# Editing a minibinder against a Bacteroidota EGF-like protein

The target is an EGF-like domain-containing protein from Bacteroidota. Its binding site consists mostly of beta strands, with aromatic side chains set among polar and charged ones.

Target sequence: MMSRNLLVIPVTLLMLTLTNCGDRRSCDDVVCGNNQSCINGNCYCLDGYEGPECQSIAAQKYVGNYTVVANCFQGSYIGAPFDFILWDGAYPNRVTFGNFMNQGSVDAFIYTSPANEGNIIEFAVNRGSFQANVSGQYLNNTGAGDILLNVQYYFGSQYGECQLTYYKQ

The starting design is an 81-residue minibinder that meets this site with four strands of its own.

Starting sequence: MVSKERLAEIVEEYDENELDLGLEVDAGNITIDSYFRNPKSETVFFEVQSGDKVYTFVVKIDKDTGDVQKIRLFSIYPAPN

Backbone model:
Amino acid sequence: MMSRNLLVIPVTLLMLTLTNCGDRRSCDDVVCGNNQSCINGNCYCLDGYEGPECQSIAAQKYVGNYTVVANCFQGSYIGAPFDFILWDGAYPNRVTFGNFMNQGSVDAFIYTSPANEGNIIEFAVNRGSFQANVSGQYLNNTGAGDILLNVQYYFGSQYGECQLTYYKQ
Amino acid sequence: MVSKERLAEIVEEYDENELDLGLEVDAGNITIDSYFRNPKSETVFFEVQSGDKVYTFVVKIDKDTGDVQKIRLFSIYPAPN
């Protein structure tokens, strides 16, 4: 069987391998560590795991309590000045915002590809009269665990575009 | 609302041209997680189950032309039991 199922980290690992043998390498004799899978004879971190032993979980750095500051370019901010983020332990690349824009719990996806620095968070909401499209990033350069979200939303007939800064408490 | 059939076509073409993962995609294998629609576009987060894995995608579609403005393979994880 081809190792297609092992393309969990397909693009980012081609640039470093010295082992250009020309043929696909077997994983039959390969024993990978925790949170790793074998692709063409080499072990790679599963999505959402990082660090030299794939021991770090991307979701965990988002967990905490936040003060939310909004700058709306259109419409007004309809949420609370506070929110929190939880991780339920199910997937290393998923978190839950506890009360996103006063609309209750919302699941979010974390993209950890090295090409994107592993710091992208994205989600959409469609729930009753509220819908939103959110793209954001973890702000590594502050060292404080802050998050920047760009939000487009509808609340009934109201439309807004806001930049939300989540300041970690 | 973009159909699951259209999403399957989009993923199949993307796999053929960019990913080369050999995904087995049809509407029955797609679960829509969330979406956002405005007058000009629709953004959809969805999952494709292919074999023992689930592939998470986001697409953005221009509603006037039907063109795919964005597609990203977001994550891959084991299918639930």

All structures here are computed, and so is every verdict on whether an edit helps, hurts or preserves binding. Each mutant is compared with the parent sequence, meaning the best design so far.

## S75G

Ser75, on the binder's fourth strand, hydrogen bonds to the target's Asn93. With glycine there, the modelled interaction gets stronger, and this mutant becomes the parent sequence. Gly75 only grazes the target's Asp47, Asn93, Thr112 and Ser113. Losing the side chain may let the neighbouring backbone settle closer to the target.

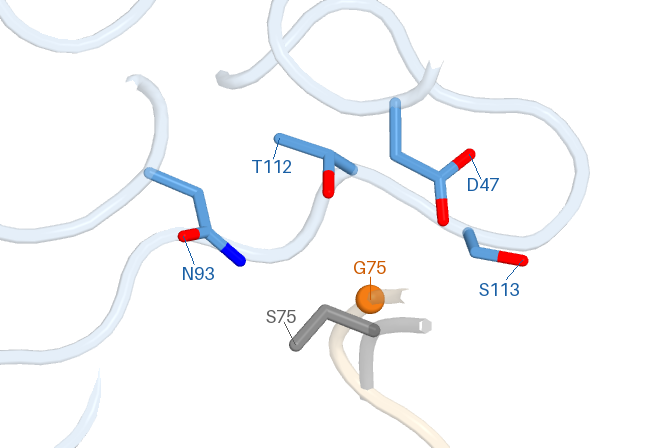
S75G near the target's Asp47, Asn93, Thr112 and Ser113, with the old side chain gray, the new one orange and target residues blue. Each close-up shows one of several predicted models, with close polar atoms joined by dashes; the text follows the consensus of the predictions, so the two can differ.

## F74Y

Next door, the binder's Phe74 rests against the target's Phe109, Tyr111 and Glu122, while its backbone hydrogen bonds to Thr112 and Ser113. The tyrosine mutant underperforms in silico and is dropped. Tyr74 keeps Phe109 and Tyr111 but loses Glu122, and its backbone bonds to Asn93 instead. Accommodating the hydroxyl may shift the strand.

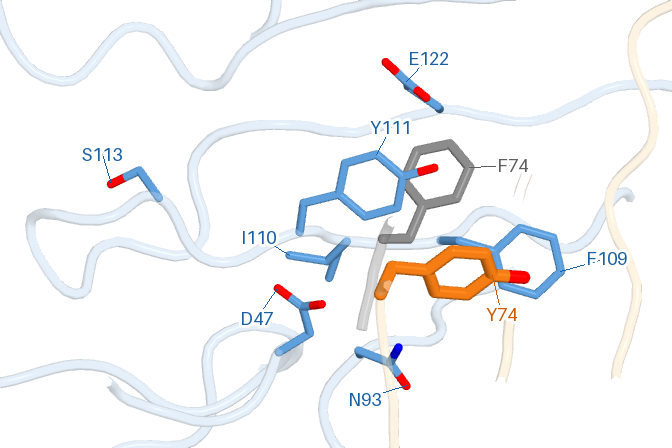
F74Y with the target's Asn93, Phe109, Tyr111 and Glu122.

## F36W, N38I and R72P

On the binder's first strand, Phe36 lies across the target's Gln131, Ala132, Asn133, Gln152 and Tyr154, and Asn38 also touches Tyr154. On the fourth, Arg72 leans on the target's Tyr111. Changing all three makes the design far less likely to bind, by the model, and no reliable complex emerges. Tryptophan could crowd its site and proline could disrupt its strand, but the effects cannot be separated.

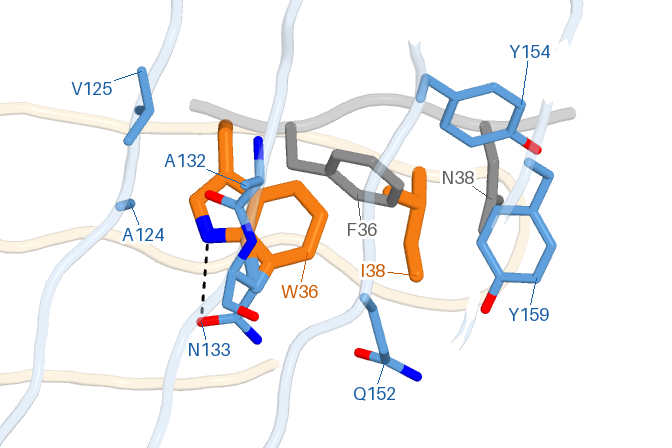
F36W and N38I with the target's Ala132, Asn133, Gln152 and Tyr154.

## F74S

This edit puts a small polar serine where the binder's Phe74 meets the target's Phe109, Tyr111 and Glu122. The result is expected to be a much weaker binder, with no dependable placement on the target. Serine probably leaves bare the surface that a ring covers.

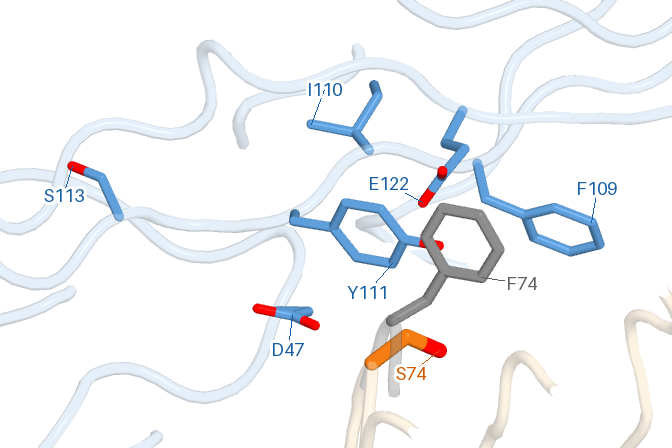
F74S with the target's Phe109, Ile110, Tyr111 and Glu122.

## R72L

Here the binder's Arg72, which lies against the target's Tyr111, changes alone. With leucine, the modelled interaction gets far weaker and the binder's position becomes uncertain. Arginine's reach and positive charge likely suit the aromatic Tyr111 and the nearby acidic Glu122, and leucine offers neither.

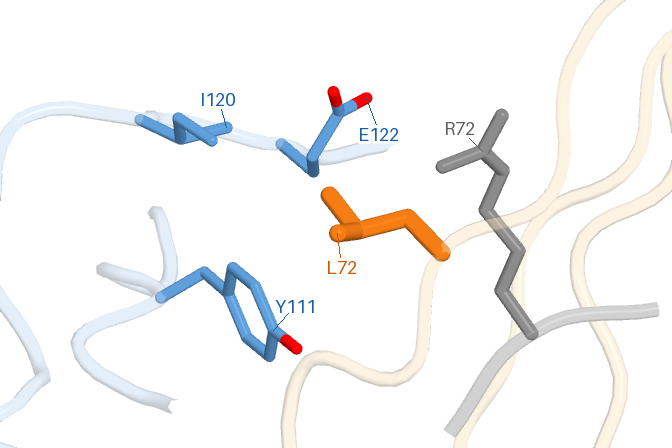
R72L with the target's Tyr111, Ile120 and Glu122.

## S41I, T43I and P80E

On the binder's second strand, Ser41 has no consistent partner and Thr43 just brushes the target's Asn133. Pro80, in a loop, skims the target's Tyr91. This mutant outperforms in silico and takes over as the parent sequence.

Ile43 now packs against Asn133, Ile41 lightly touches Gln152, and Glu80 makes no lasting contact. Isoleucine favors strands and adds nonpolar surface, which may help, though no single edit can take the credit.

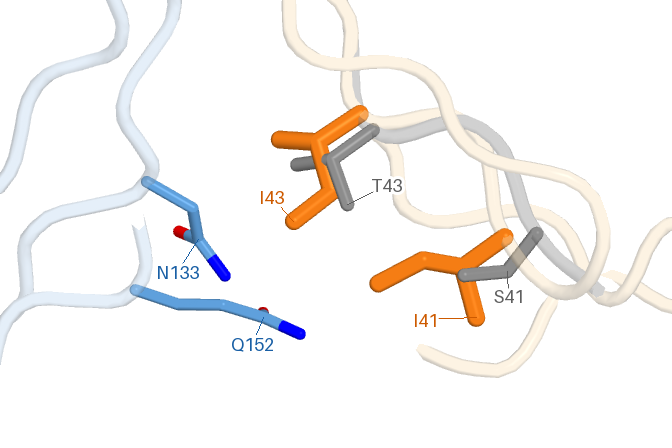
T43I and S41I with the target's Asn133 and Gln152.

## F74Y on the updated parent

The binder's Phe74 now contacts the target's Phe109, Ile110, Tyr111 and Glu122, with a backbone hydrogen bond to Asn93. Swapping in tyrosine leaves predicted binding about the same, so phenylalanine stays. Tyr74 retains only Phe109 and the Asn93 bond. The contacts do not explain why that loss costs so little.

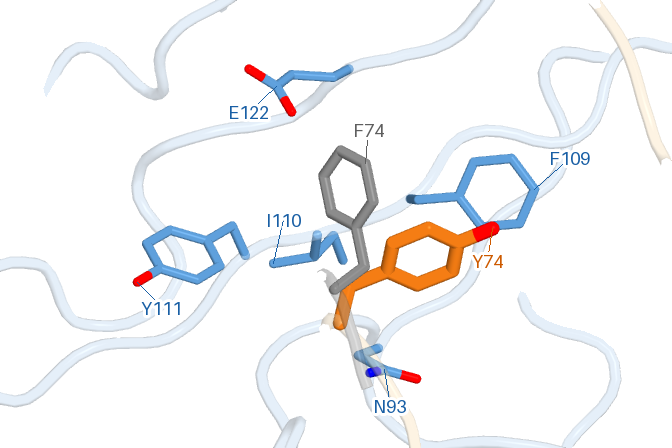
F74Y with the target's Asn93, Phe109, Ile110, Tyr111 and Glu122.

## I41E

The binder's Ile41 makes only glancing contact with the target's Gln152. Glutamate here is less likely to bind, by the model, and is not kept. Glu41 grazes Gln152 just as lightly, so the contacts offer no explanation. Its charge or lower strand preference may be responsible.

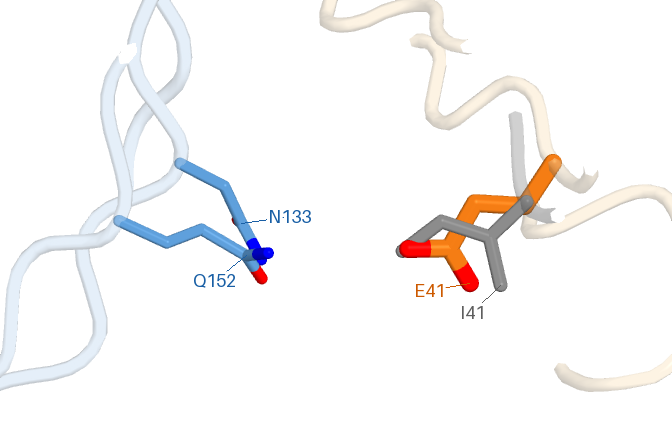
I41E with the target's Asn133 and Gln152.

## F45Y

Phe45, on the binder's second strand, covers the target's Phe109, Glu122, Phe123 and Ala124. The tyrosine mutant performs about equally in silico, and the parent sequence stands. Tyr45 keeps those contacts and adds a hydrogen bond to the backbone of Phe123. That bond may merely repay the cost of taking the hydroxyl out of water.

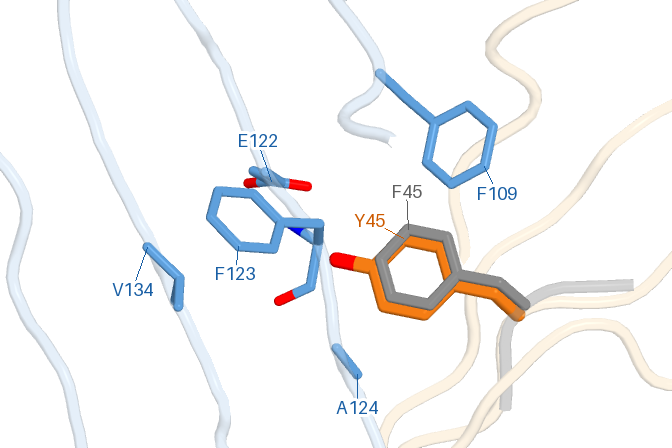
F45Y with the target's Phe109, Glu122, Phe123 and Ala124.

## D33L

Asp33, on the binder's first strand, hardly reaches the target's Phe109. With leucine, the design is expected to be a stronger binder, and the edit joins the parent sequence.

Leu33 settles against Phe109. The binder's Thr56 also gains contact with that ring and a hydrogen bond to the target's Arg94. A hydrophobic side chain is probably a better neighbour for phenylalanine than a carboxylate that prefers water.

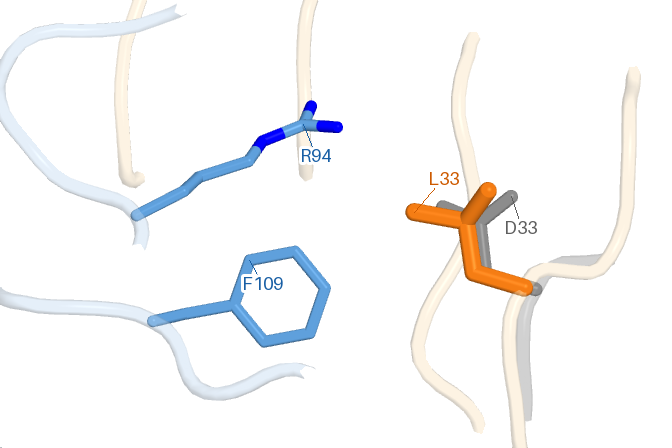
D33L with the target's Arg94 and Phe109.

## S34A, I43M and R72P

The binder's Ser34 hydrogen bonds to the backbone of the target's Ala124, and Ile43 sits against Asn133. Arg72 rests on the target's Tyr111 and now forms a salt bridge with Glu122. Replacing the three makes the modelled interaction far weaker, leaving no trustworthy pose. Given the leucine result, losing Arg72 could be enough, although alanine's missing hydroxyl or the methionine may contribute.

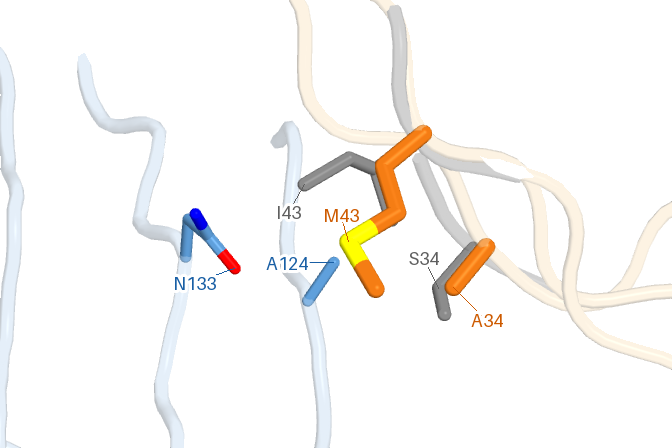
S34A and I43M, laid onto the earlier design's pose, with the target's Ala124 and Asn133.

## R37P, K70N and L73E

The backbone of the binder's Arg37 hydrogen bonds to the target's Gln131, Lys70 forms a salt bridge with Glu122, and Leu73 skims Tyr111. This mutant badly underperforms in silico, and the model cannot place it with confidence. Proline may distort the first strand, while the other edits remove a positive charge and add a negative one near acidic Glu122. Any of these could matter.

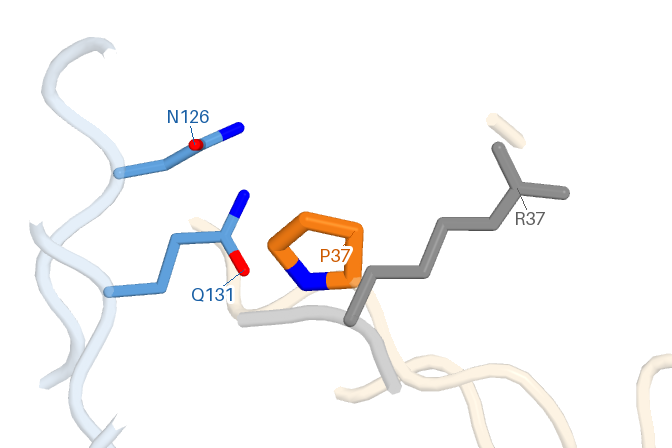
R37P with the target's Asn126 and Gln131.

## F74Y alongside Leu33

The binder's Phe74 still touches the target's Phe109, Ile110, Tyr111 and Glu122 and bonds to Asn93 through its backbone. With tyrosine, the modelled interaction is essentially unchanged, and the edit is left out. Tyr74 trades packing against Glu122 for a hydrogen bond to it and keeps the rest, apparently an even exchange.

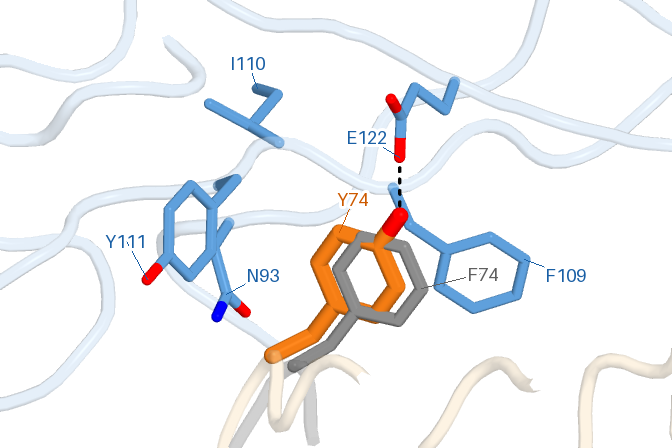
F74Y with the target's Asn93, Phe109, Ile110, Tyr111 and Glu122.

## Y35V, F45E and Y77H

These edits replace three binder aromatics. Tyr35 touches and hydrogen bonds to the target's Asn126, Phe45 spans Phe109 and Glu122 through Ala124, and Tyr77 lies against Tyr91 and Asn93, hydrogen bonding to the latter. The mutant is far less likely to bind, by the model, and yields no convincing complex. Placing Glu45 beside the target's Glu122 is a plausible cause, but both tyrosines are lost too.

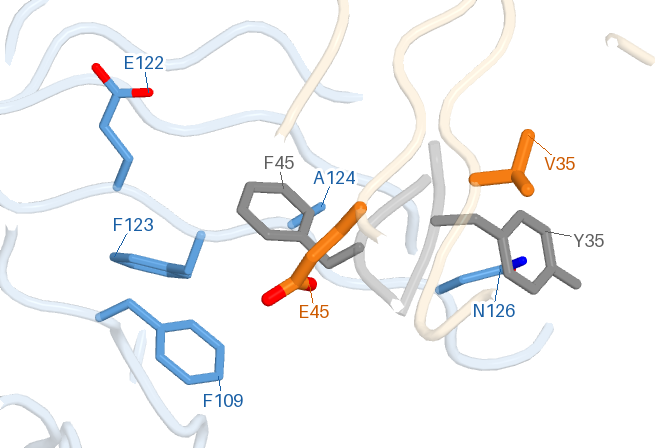
F45E and Y35V with the target's Phe109, Glu122, Phe123, Ala124 and Asn126.

## L33Y, F45Y and V58S

The binder's Leu33 and Phe45 both press on the target's Phe109, with Phe45 also covering Glu122 through Ala124. Val58, on the third strand, grazes Glu122. Together the edits give what is expected to be a much weaker binder, and they are discarded.

Tyr33 still meets Phe109, but Tyr45 loses it and Ser58 has no steady partner. The binder's Glu47 and Thr56 both let go of the target's Arg94, and Phe74 loses Ile110, although Arg72 gains packing against Glu122. Since F45Y alone is neutral, suspicion falls on the bulkier Tyr33, the smaller Ser58 or the combination.

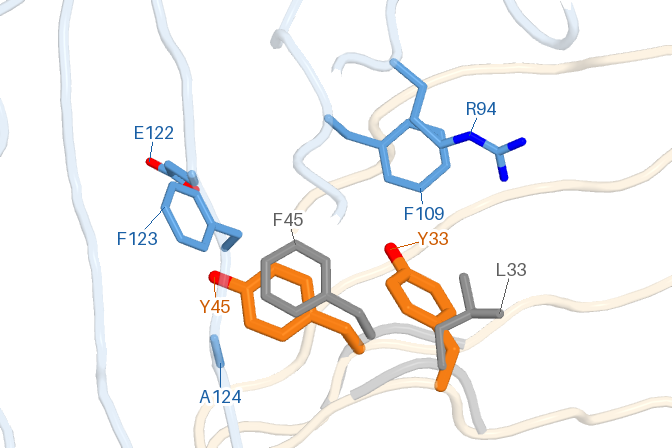
F45Y and L33Y with the target's Arg94, Phe109, Glu122, Phe123 and Ala124.

## The final design

The best design carries D33L, S41I, T43I, S75G and P80E. It far outperforms the start in silico, and its interface is predicted with confidence.

Final sequence: MVSKERLAEIVEEYDENELDLGLEVDAGNITILSYFRNPKIEIVFFEVQSGDKVYTFVVKIDKDTGDVQKIRLFGIYPAEN

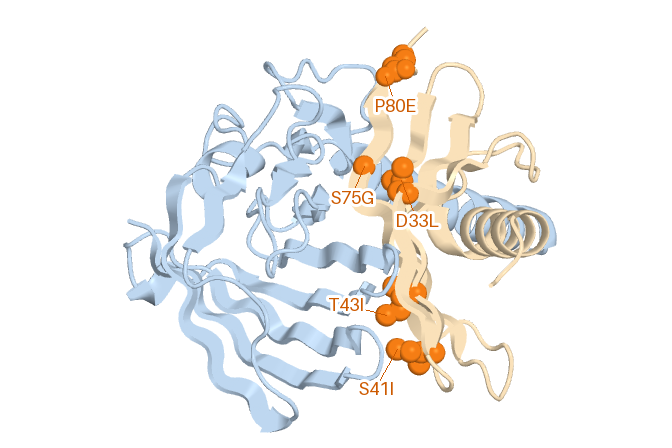
The final complex, with the target pale blue, the binder pale orange and side chains that differ from the start as orange spheres.

## What this target wants

The predictions favor hydrophobic cover around the target's Phe109, supplied by the binder's Leu33, Phe45 and Phe74. Tyrosine alone is tolerated at 45 and is neutral or worse at 74, where serine is strongly disfavored. They also favor arginine over leucine at binder position 72, beside the target's Tyr111 and Glu122, and glycine over serine at 75. Isoleucines at 41 and 43 belong to a favored combination, while glutamate at 41 is best avoided.

Other binder contacts look worth preserving, though none is tested alone. Phe36 covers the patch around the target's Tyr154, Tyr35 meets Asn126, and Tyr77 meets Tyr91 and Asn93. Ser34 and the Arg37 backbone supply hydrogen bonds, Lys70 pairs with the target's Glu122, and Glu47 and Thr56 hold its Arg94. Strand prolines and new acidic residues near Glu122 appear only in combinations with much weaker predicted binding, so both call for caution.